Designing a nanobody against LSm1

The target is the U6 snRNA-associated Sm-like protein LSm1 from Caulochytrium protostelioides.

Target sequence: MPSTMDAFIPGSAPILEYIDNRIMVAVRGNTYLYGTLRSYDQYGNIVLQDTVERVYYRQSYAEAARGLFLVRGQVISSMGRVDPQREHDTHARLQCRAFADVEADADAERQALSDYAQNKPCAV

Starting nanobody, numbered sequentially along the chain: QVQLVESGGGLVQAGGSLRLSCAASGSISSYSFVGWYRQAPGKQRELVAAIFLQTKLLYADSVKGRFTLSRDNAKNTVYLQMNSLKPEDTAVYYCNVEGDGDYWGQGTQVTVSS

Folding the sequences together gives this model.
């Protein structure tokens, strides 16, 4: 997590430090986008280049190239700089599968967890 | 709320040129994002070119050097000049703006024959 104190410096906002760096963006709906940050606006919208969308399921993952990509600020959960070596090492430990298959497995698990949570009694 | 209408699509031979227009029913200069997407049959919609923060021009690598995005704020119109067209550019092209909402045109077909 970048330091929030850096956000107040004129002309030196924390997101400015990410320009032209590879970042990971977590968005609502359990989507992970990896790409080079090219620009951002006052609404928190960002434009990524060389973007890869990744989905994870247990010991597997899939990726799909998205190229030039706009991410709406309203759907961004978090973002952070990506160390290419850690990115490589993390994915070398996972089984790469077809995107549609991993997406379907991840969606099915997410739906099952949502149904389970809706049916559990609330703790007092 | 803004309405967007694309025009200028059609059939063209490889190596040819087309100019797409996107006419807006209101001011587009207030939107931080104005751009063109395309969707080929069986493929996901992809961003082709955009004006971000009213001045920053961004292009997908597949079209860089061949396509030029511009706008005329007095006419509330955005243009995509497409040169050196390839069969791979065949798609429905959609105009899009992002601001207080997400607004799309209905699309214009571009077909590039070999």
């Amino acid at each position: 997590m970048p330091s929030t104190m850096d956000a107040f410096i004129p002309g030196s906002a924390p997101i400015l430090e990410y320009i032209d760096n590879r970042i990971m963006v977590a968005v609502r709906g359990n989507t992970y986008l990896y790409g080079t940050l090219r620009s951002y606006d006052q609404y928190g919208n960002i434009v990524l280049q060389d973007t890869v969308e990744r989905v994870y399921y247990r010991q597997s993952y899939a990726e799909a190239a998205r190229g030039l990509f706009l991410v709406r600020g309203q759907v961004i959960s978090s973002m952070g700089r990506v160390d290419p070596q850690r990115e490589h090492d993390t994915h070398a430990r996972l089984q790469c599968r077809a995107f549609a298959d991993v997406e379907a497995d991840a969606d099915a698990e997410r739906q099952a967890l949502s149904d389970y949570a809706q049916n559990k009694p609330c703790a007092v | 709320q803004v309405q967007l209408v694309e025009s200028g699509g059609g059939l063209v031979q490889a190596g040819g040129s087309l100019r797409l227009s996107c006419a807006a029913s209101g001011s587009i200069s207030s939107y931080s994002f104005v751009g063109w997407y395309r969707q080929a049959p069986g493929k996901q919609r992809e961003l082709v070119a955009a004006i971000f923060l009213q001045t920053k021009l961004l292009y997908a690598d597949s079209v860089k050097g061949r396509f030029t995005l511009s706008r005329d704020n007095a006419k509330n119109t955005v243009y995509l000049q497409m040169n050196s067209l390839k069969p791979e550019d065949t798609a429905v092209y959609y105009c899009n703006v992002e601001g207080d909402g997400d607004y799309w045109g209905q699309g214009t077909q571009v077909t590039v024959s070999s």

Every structure and every verdict on binding here comes from computation, with nothing measured in the laboratory.

Step 1. What does D102E, in the nanobody's CDR3, do?
Result: The swap is predicted to be helpful. Asp102 only grazes the target's Arg72, whereas Glu102 lies against it and forms a salt bridge. The extra methylene probably brings the negative charge within reach of the arginine. The binder's Tyr59 loses a backbone hydrogen bond to the target's Gln49, but the balance is favorable. This design becomes the parent, the best so far and the base for further swaps.

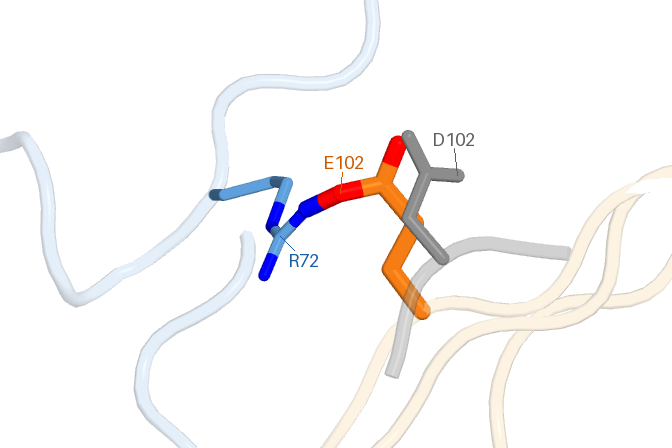
D102E beside the target's Arg72, with the old side chain in gray, the new one in orange and target residues in blue. In every panel, a dashed line is a polar contact in that particular model; only those that persist from model to model count as bonds in the text.

Step 2. How does the design respond to S32F in CDR1?
Result: This is predicted to be very harmful, leaving no dependable bound pose. In the parent, Ser32 rests on the target's Asp41 and hydrogen-bonds to it. Phenylalanine has no hydroxyl to offer, and its ring is probably too bulky for this polar spot. The parent is kept.

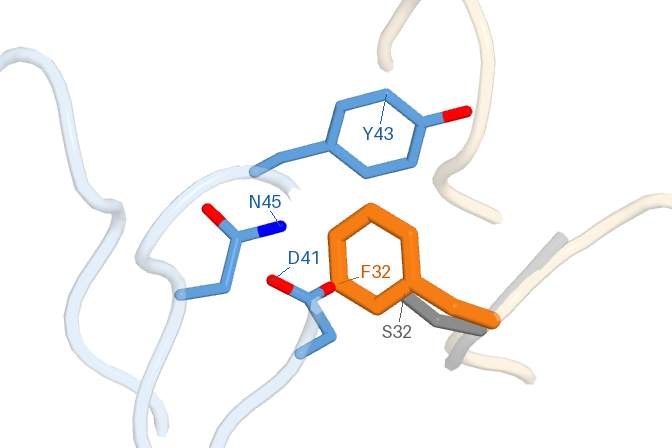
S32F laid onto the parent's pose, with the target's Asp41, Tyr43 and Asn45.

Step 3. What follows from F52L in CDR2?
Result: The prediction is that it is harmless, with no real gain. Phe52 covers the target's Ser39, Tyr40, Asp41 and Val47, and the smaller leucine keeps all but Asp41. Meanwhile, the binder's Phe33, Leu58 and Tyr59 pick up contacts with the target's Val47, Arg38 and Gln49, respectively. A hydrophobic side chain seems to suffice here without being aromatic. Phe52 stays.

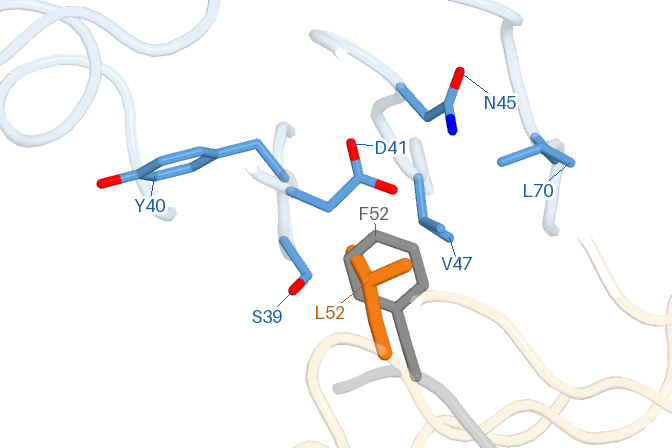
F52L with the target's Ser39, Tyr40, Asp41, Asn45, Val47 and Leu70.

Step 4. What happens when F33S, K56R, L58E and G99A are made together across the three CDRs?
Result: The set is predicted to be severely harmful, and no reliable complex emerges. In the parent, Phe33 sits on the target's Leu70, and Leu58 on its Val47 and Leu68. Lys56 hydrogen-bonds to the backbone of the target's Arg38, while Gly99 makes a backbone hydrogen bond to its Asn45. Shrinking Phe33 and putting a charge at 58 plausibly spoil the hydrophobic contact, though no single swap can be blamed. All four are dropped.

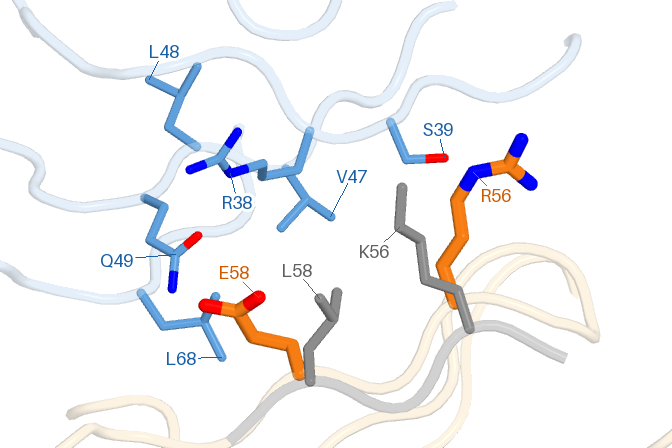
K56R and L58E laid onto the parent's pose, with the target's Arg38, Ser39, Val47, Leu48, Gln49 and Leu68.

Step 5. How does the combination of F33K, F52W, Y59Q and E98Q fare?
Result: Together they are predicted to be very harmful, with no trustworthy pose. The parent's Phe33 and Phe52 cover the target's Leu70 and the area around Val47, its Tyr59 brushes Leu68, and its Glu98 touches Leu70 and pairs with Arg72. Lysine at 33 may bring a charge onto a nonpolar surface, and tryptophan at 52 may crowd it, but the effects cannot be separated. The parent stands.

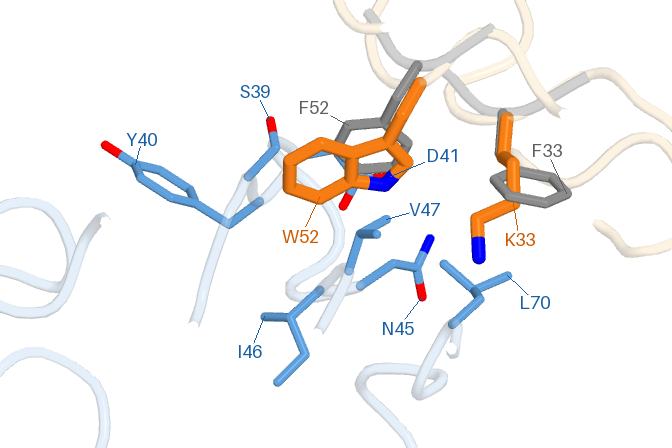
F52W and F33K laid onto the parent's pose, with the target's Ser39, Tyr40, Asp41, Asn45, Ile46, Val47 and Leu70.

Step 6. What is the effect of G99Y in CDR3?
Result: A strongly harmful effect is predicted, and the binder's placement becomes uncertain. Gly99 uses its backbone to hydrogen-bond with the target's Asn45. A broad, rigid ring may be hard to accommodate where the loop comes so close to the target. Gly99 is retained.

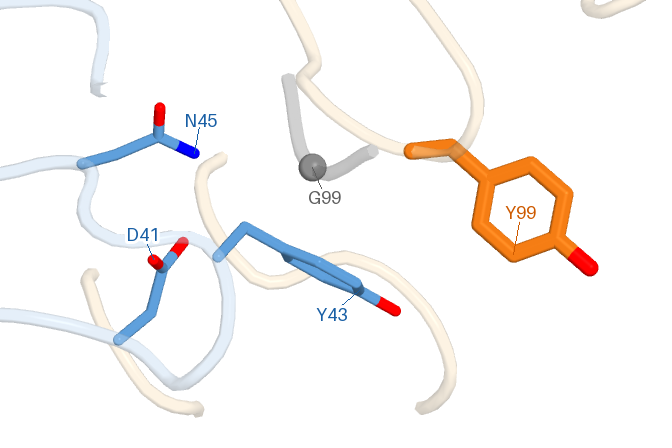
G99Y with the target's Asp41, Tyr43 and Asn45.

Step 7. What comes of pairing S32T in CDR1 with G101D in CDR3?
Result: The pair is predicted to be helpful. Thr32 preserves serine's hydrogen bond and packing with the target's Asp41 and also reaches Tyr43, presumably through its added methyl group. Gly101 has no steady contact, while Asp101 just reaches the target's Arg72, placing another negative charge nearby. Either swap could account for the gain, and both enter the new parent.

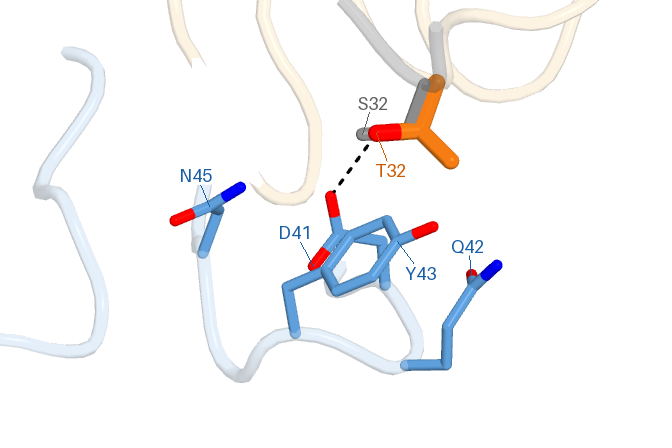
S32T with the target's Asp41, Gln42, Tyr43 and Asn45.

Step 8. What does K56L do in CDR2?
Result: On this parent it is predicted to be very harmful, yielding no convincing pose. Lys56 lies against the target's Arg38, and in an earlier parent it hydrogen-bonds to that residue's backbone. Leucine cannot supply such a polar anchor, which this version of the loop may need, although the contacts do not fully explain so large a loss. The swap is set aside.

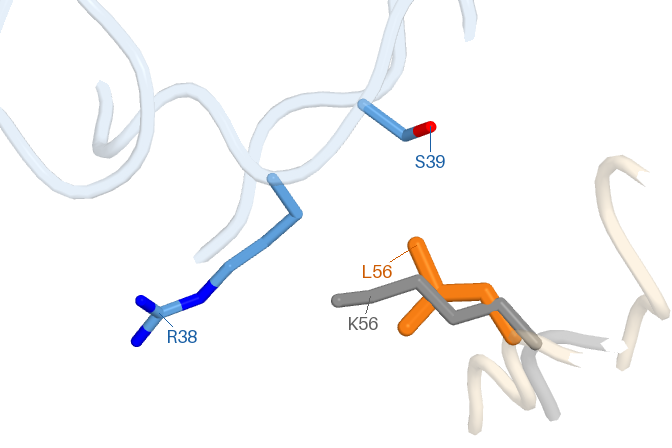
K56L laid onto the parent's pose, with the target's Arg38 and Ser39.

Step 9. How does F33W in CDR1 compare with the parent?
Result: It is predicted to be harmful. Phe33 rests on the target's Leu70, and tryptophan keeps that contact while adding Val47. The binder's Asp61 also moves away from the like-charged Asp50 of the target. Both changes look favorable, so the contacts do not explain the decline; the larger ring may simply fit less comfortably. Phe33 remains.

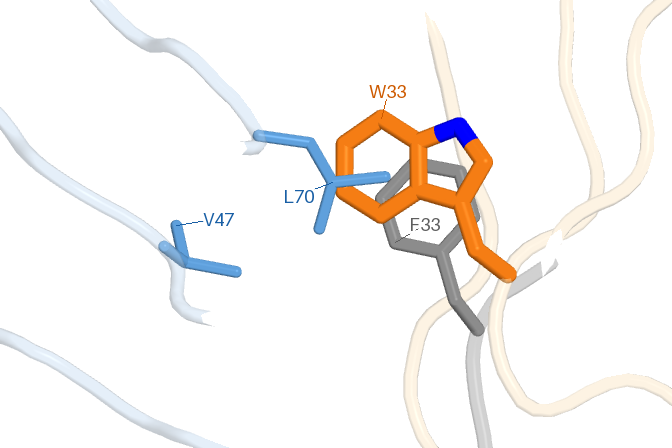
F33W with the target's Val47 and Leu70.

Step 10. What happens with Y59Q alone, at the end of CDR2?
Result: The change is predicted to be helpful. Tyrosine and glutamine both only skim the target's Leu68, so the contacts give no reason for the gain. Still, this suggests that the other swaps, or the combination, caused the loss in step 5. The parent now carries Gln59.

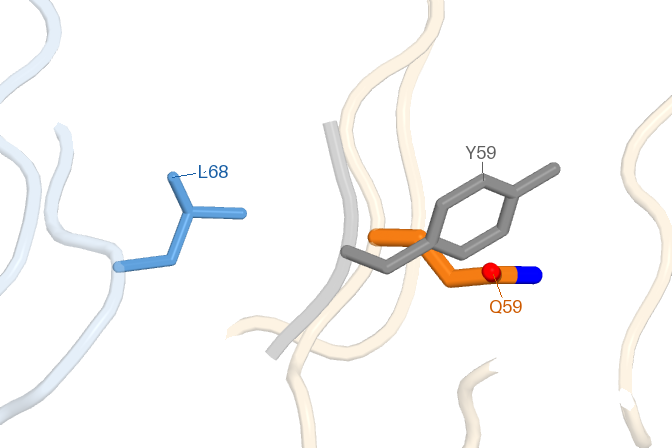
Y59Q beside the target's Leu68.

Step 11. What is the effect of D100E in CDR3?
Result: This swap is predicted to be harmless, leaving the design about level with the parent. Either acid packs against the target's Tyr43 and makes a backbone hydrogen bond with Arg72. These contacts apparently gain nothing from a longer side chain. Asp100 stays.

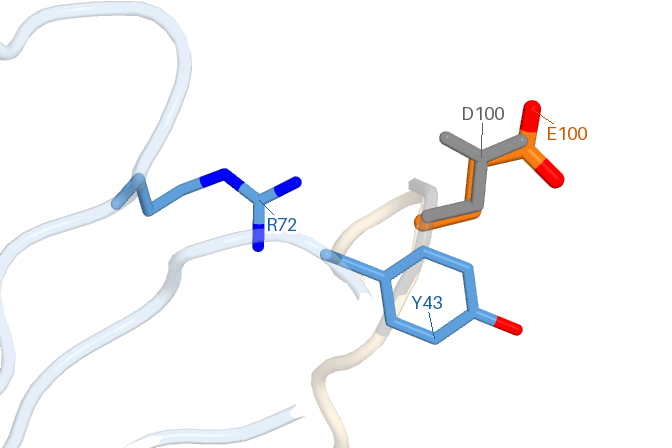
D100E with the target's Tyr43 and Arg72.

Step 12. How does F52M in CDR2 fare?
Result: Methionine is predicted to be harmless but no improvement. It keeps phenylalanine's contacts with the target's Ser39, Tyr40, Asp41 and Val47 and adds Asn45. The binder's Phe33, Leu58 and Gln59 gain contacts much as in step 3, while its Lys56 leaves the target's Ser39. Position 52 appears to accept several hydrophobic shapes about equally. The parent is unchanged.

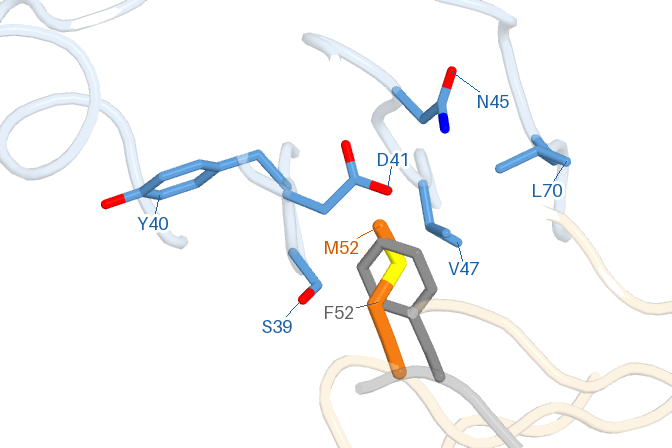
F52M with the target's Ser39, Tyr40, Asp41, Asn45, Val47 and Leu70.

Step 13. What follows from E98V in CDR3?
Result: The swap is predicted to be helpful. Glu98 touches the target's Leu70 and forms a salt bridge with Arg72, and valine keeps only the Leu70 contact. The binder's Glu102, whose bridge to Arg72 has lapsed in the parent, forms it again, while Gly99 loses a backbone hydrogen bond to that arginine. A nonpolar side chain probably suits Leu70 better, provided another acid answers the positive charge. Val98 is carried forward.

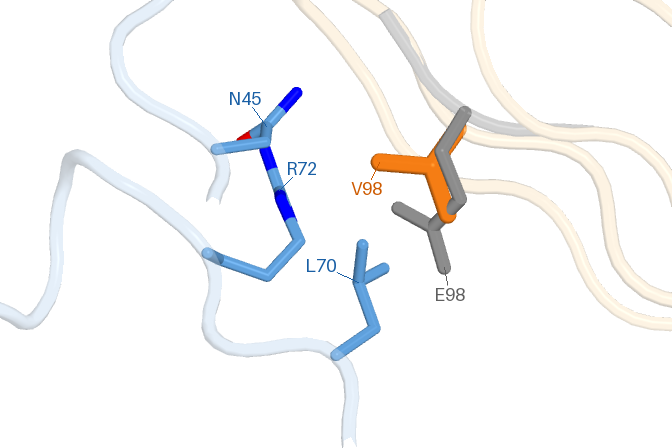
E98V with the target's Asn45, Leu70 and Arg72.

Step 14. What does Y31F in CDR1 do?
Result: Removing the hydroxyl is predicted to be harmless, with essentially no change. Neither ring makes lasting contact with the target, which likely explains the indifference. Tyr31 is kept.

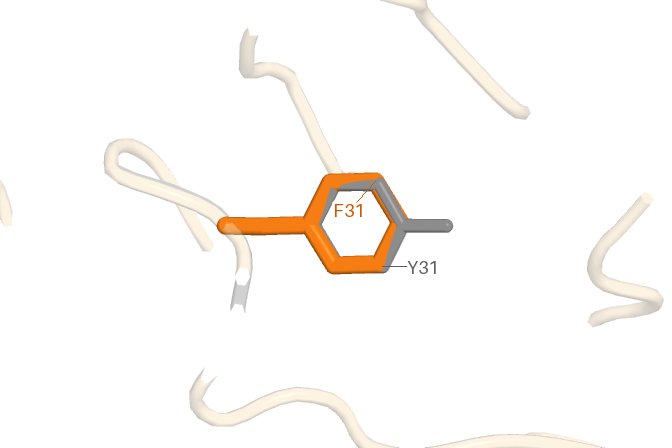
Y31F, with no target residue close enough to be drawn.

Step 15. What happens when G99R and D100E are combined in CDR3?
Result: The two are predicted to be harmless overall, without a clear benefit. Arg99 retains glycine's backbone hydrogen bond to the target's Asn45 and adds packing on Tyr43. Glu100 stays on Tyr43 but loses the backbone hydrogen bond to Arg72. Glycine is therefore not essential at 99, and a flexible arginine may find room where the tyrosine of step 6 does not. Neither swap is adopted.

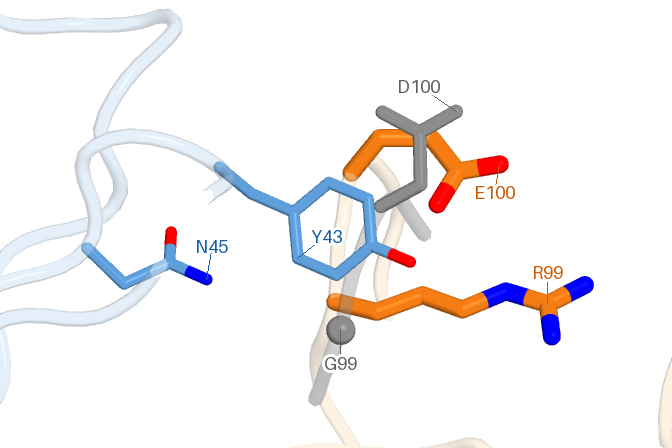
D100E and G99R with the target's Tyr43 and Asn45.

Step 16. How do V34L in CDR1 and L53K, K56L and Q59Y in CDR2 act together?
Result: The group is predicted to be helpful and is adopted. Lys53 packs on the target's Asp41, as leucine does, and adds a hydrogen bond to the backbone of Tyr40. Lys56 by now only brushes the target's Ser39, whereas Leu56 lies against Arg38. The restored Tyr59 lightly touches the target's Gln49 and Leu68, and position 34 makes no steady contact before or after. Packing increases at the binder's Phe33, Leu47 and Leu58 and decreases at its Gln44 and Glu102. K56L is predicted to be very harmful in step 8, so context matters. Perhaps Lys53 now provides the loop's polar anchor, but no swap can be credited individually.

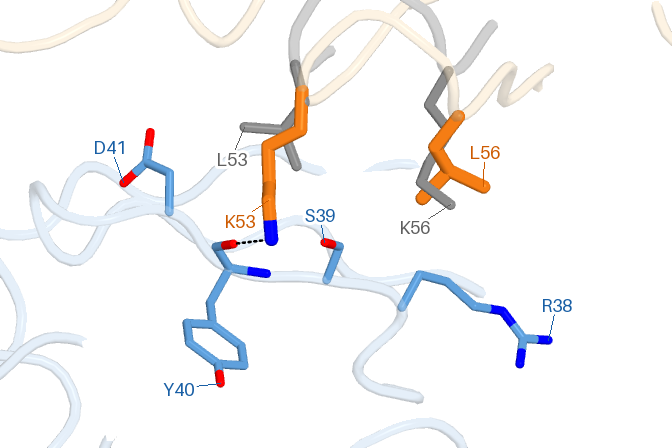
L53K and K56L with the target's Arg38, Ser39, Tyr40 and Asp41.

The design from step 16 is the best overall. It carries S32T, V34L, L53K, K56L, E98V, G101D and D102E, has a confidently modelled interface, and is predicted to bind far better than the starting nanobody.

Final sequence: QVQLVESGGGLVQAGGSLRLSCAASGSISSYTFLGWYRQAPGKQRELVAAIFKQTLLLYADSVKGRFTLSRDNAKNTVYLQMNSLKPEDTAVYYCNVVGDDEYWGQGTQVTVSS

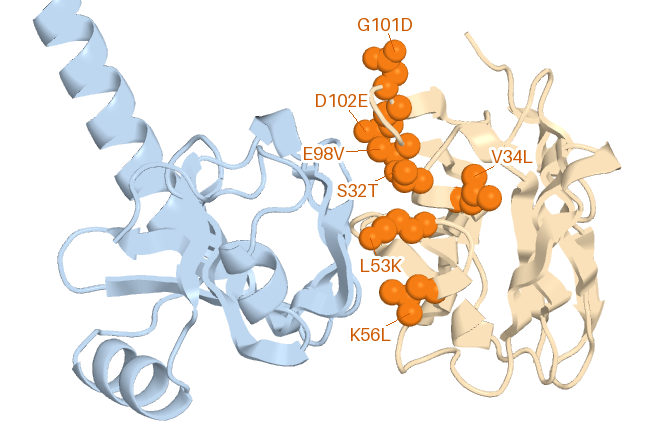
The whole final complex, with the target in pale blue, the binder in pale orange and side chains that differ from the start as orange spheres.

For this target, the predictions favor hydrophobic cover over the strand residues Val47 and Leu70 and neighboring Leu68 and Phe69. The binder supplies it through Phe33, Phe52, Leu58, Val98 and framework Leu47. Leucine or methionine also serves at 52, while phenylalanine is preferred to tryptophan at 33.

Around that patch, the predictions favor well-placed polar partners. The target's Asp41 takes a small hydroxyl residue at binder position 32, and its Arg72 takes an acid with glutamate's reach at 102. The backbone at binder positions 99 and 100 bonds to the target's Asn45 and Arg72, and framework Gln44 bonds to its Arg66. A lysine at binder position 53 or 56, near the target's strand from Arg38 to Tyr40, is present in every design that improves on its parent.

The predictions argue against phenylalanine at binder position 32, tyrosine at 99, and removing Lys56 on its own. Polar or charged replacements at 33 and 58 also look risky, though they are tested only alongside other swaps.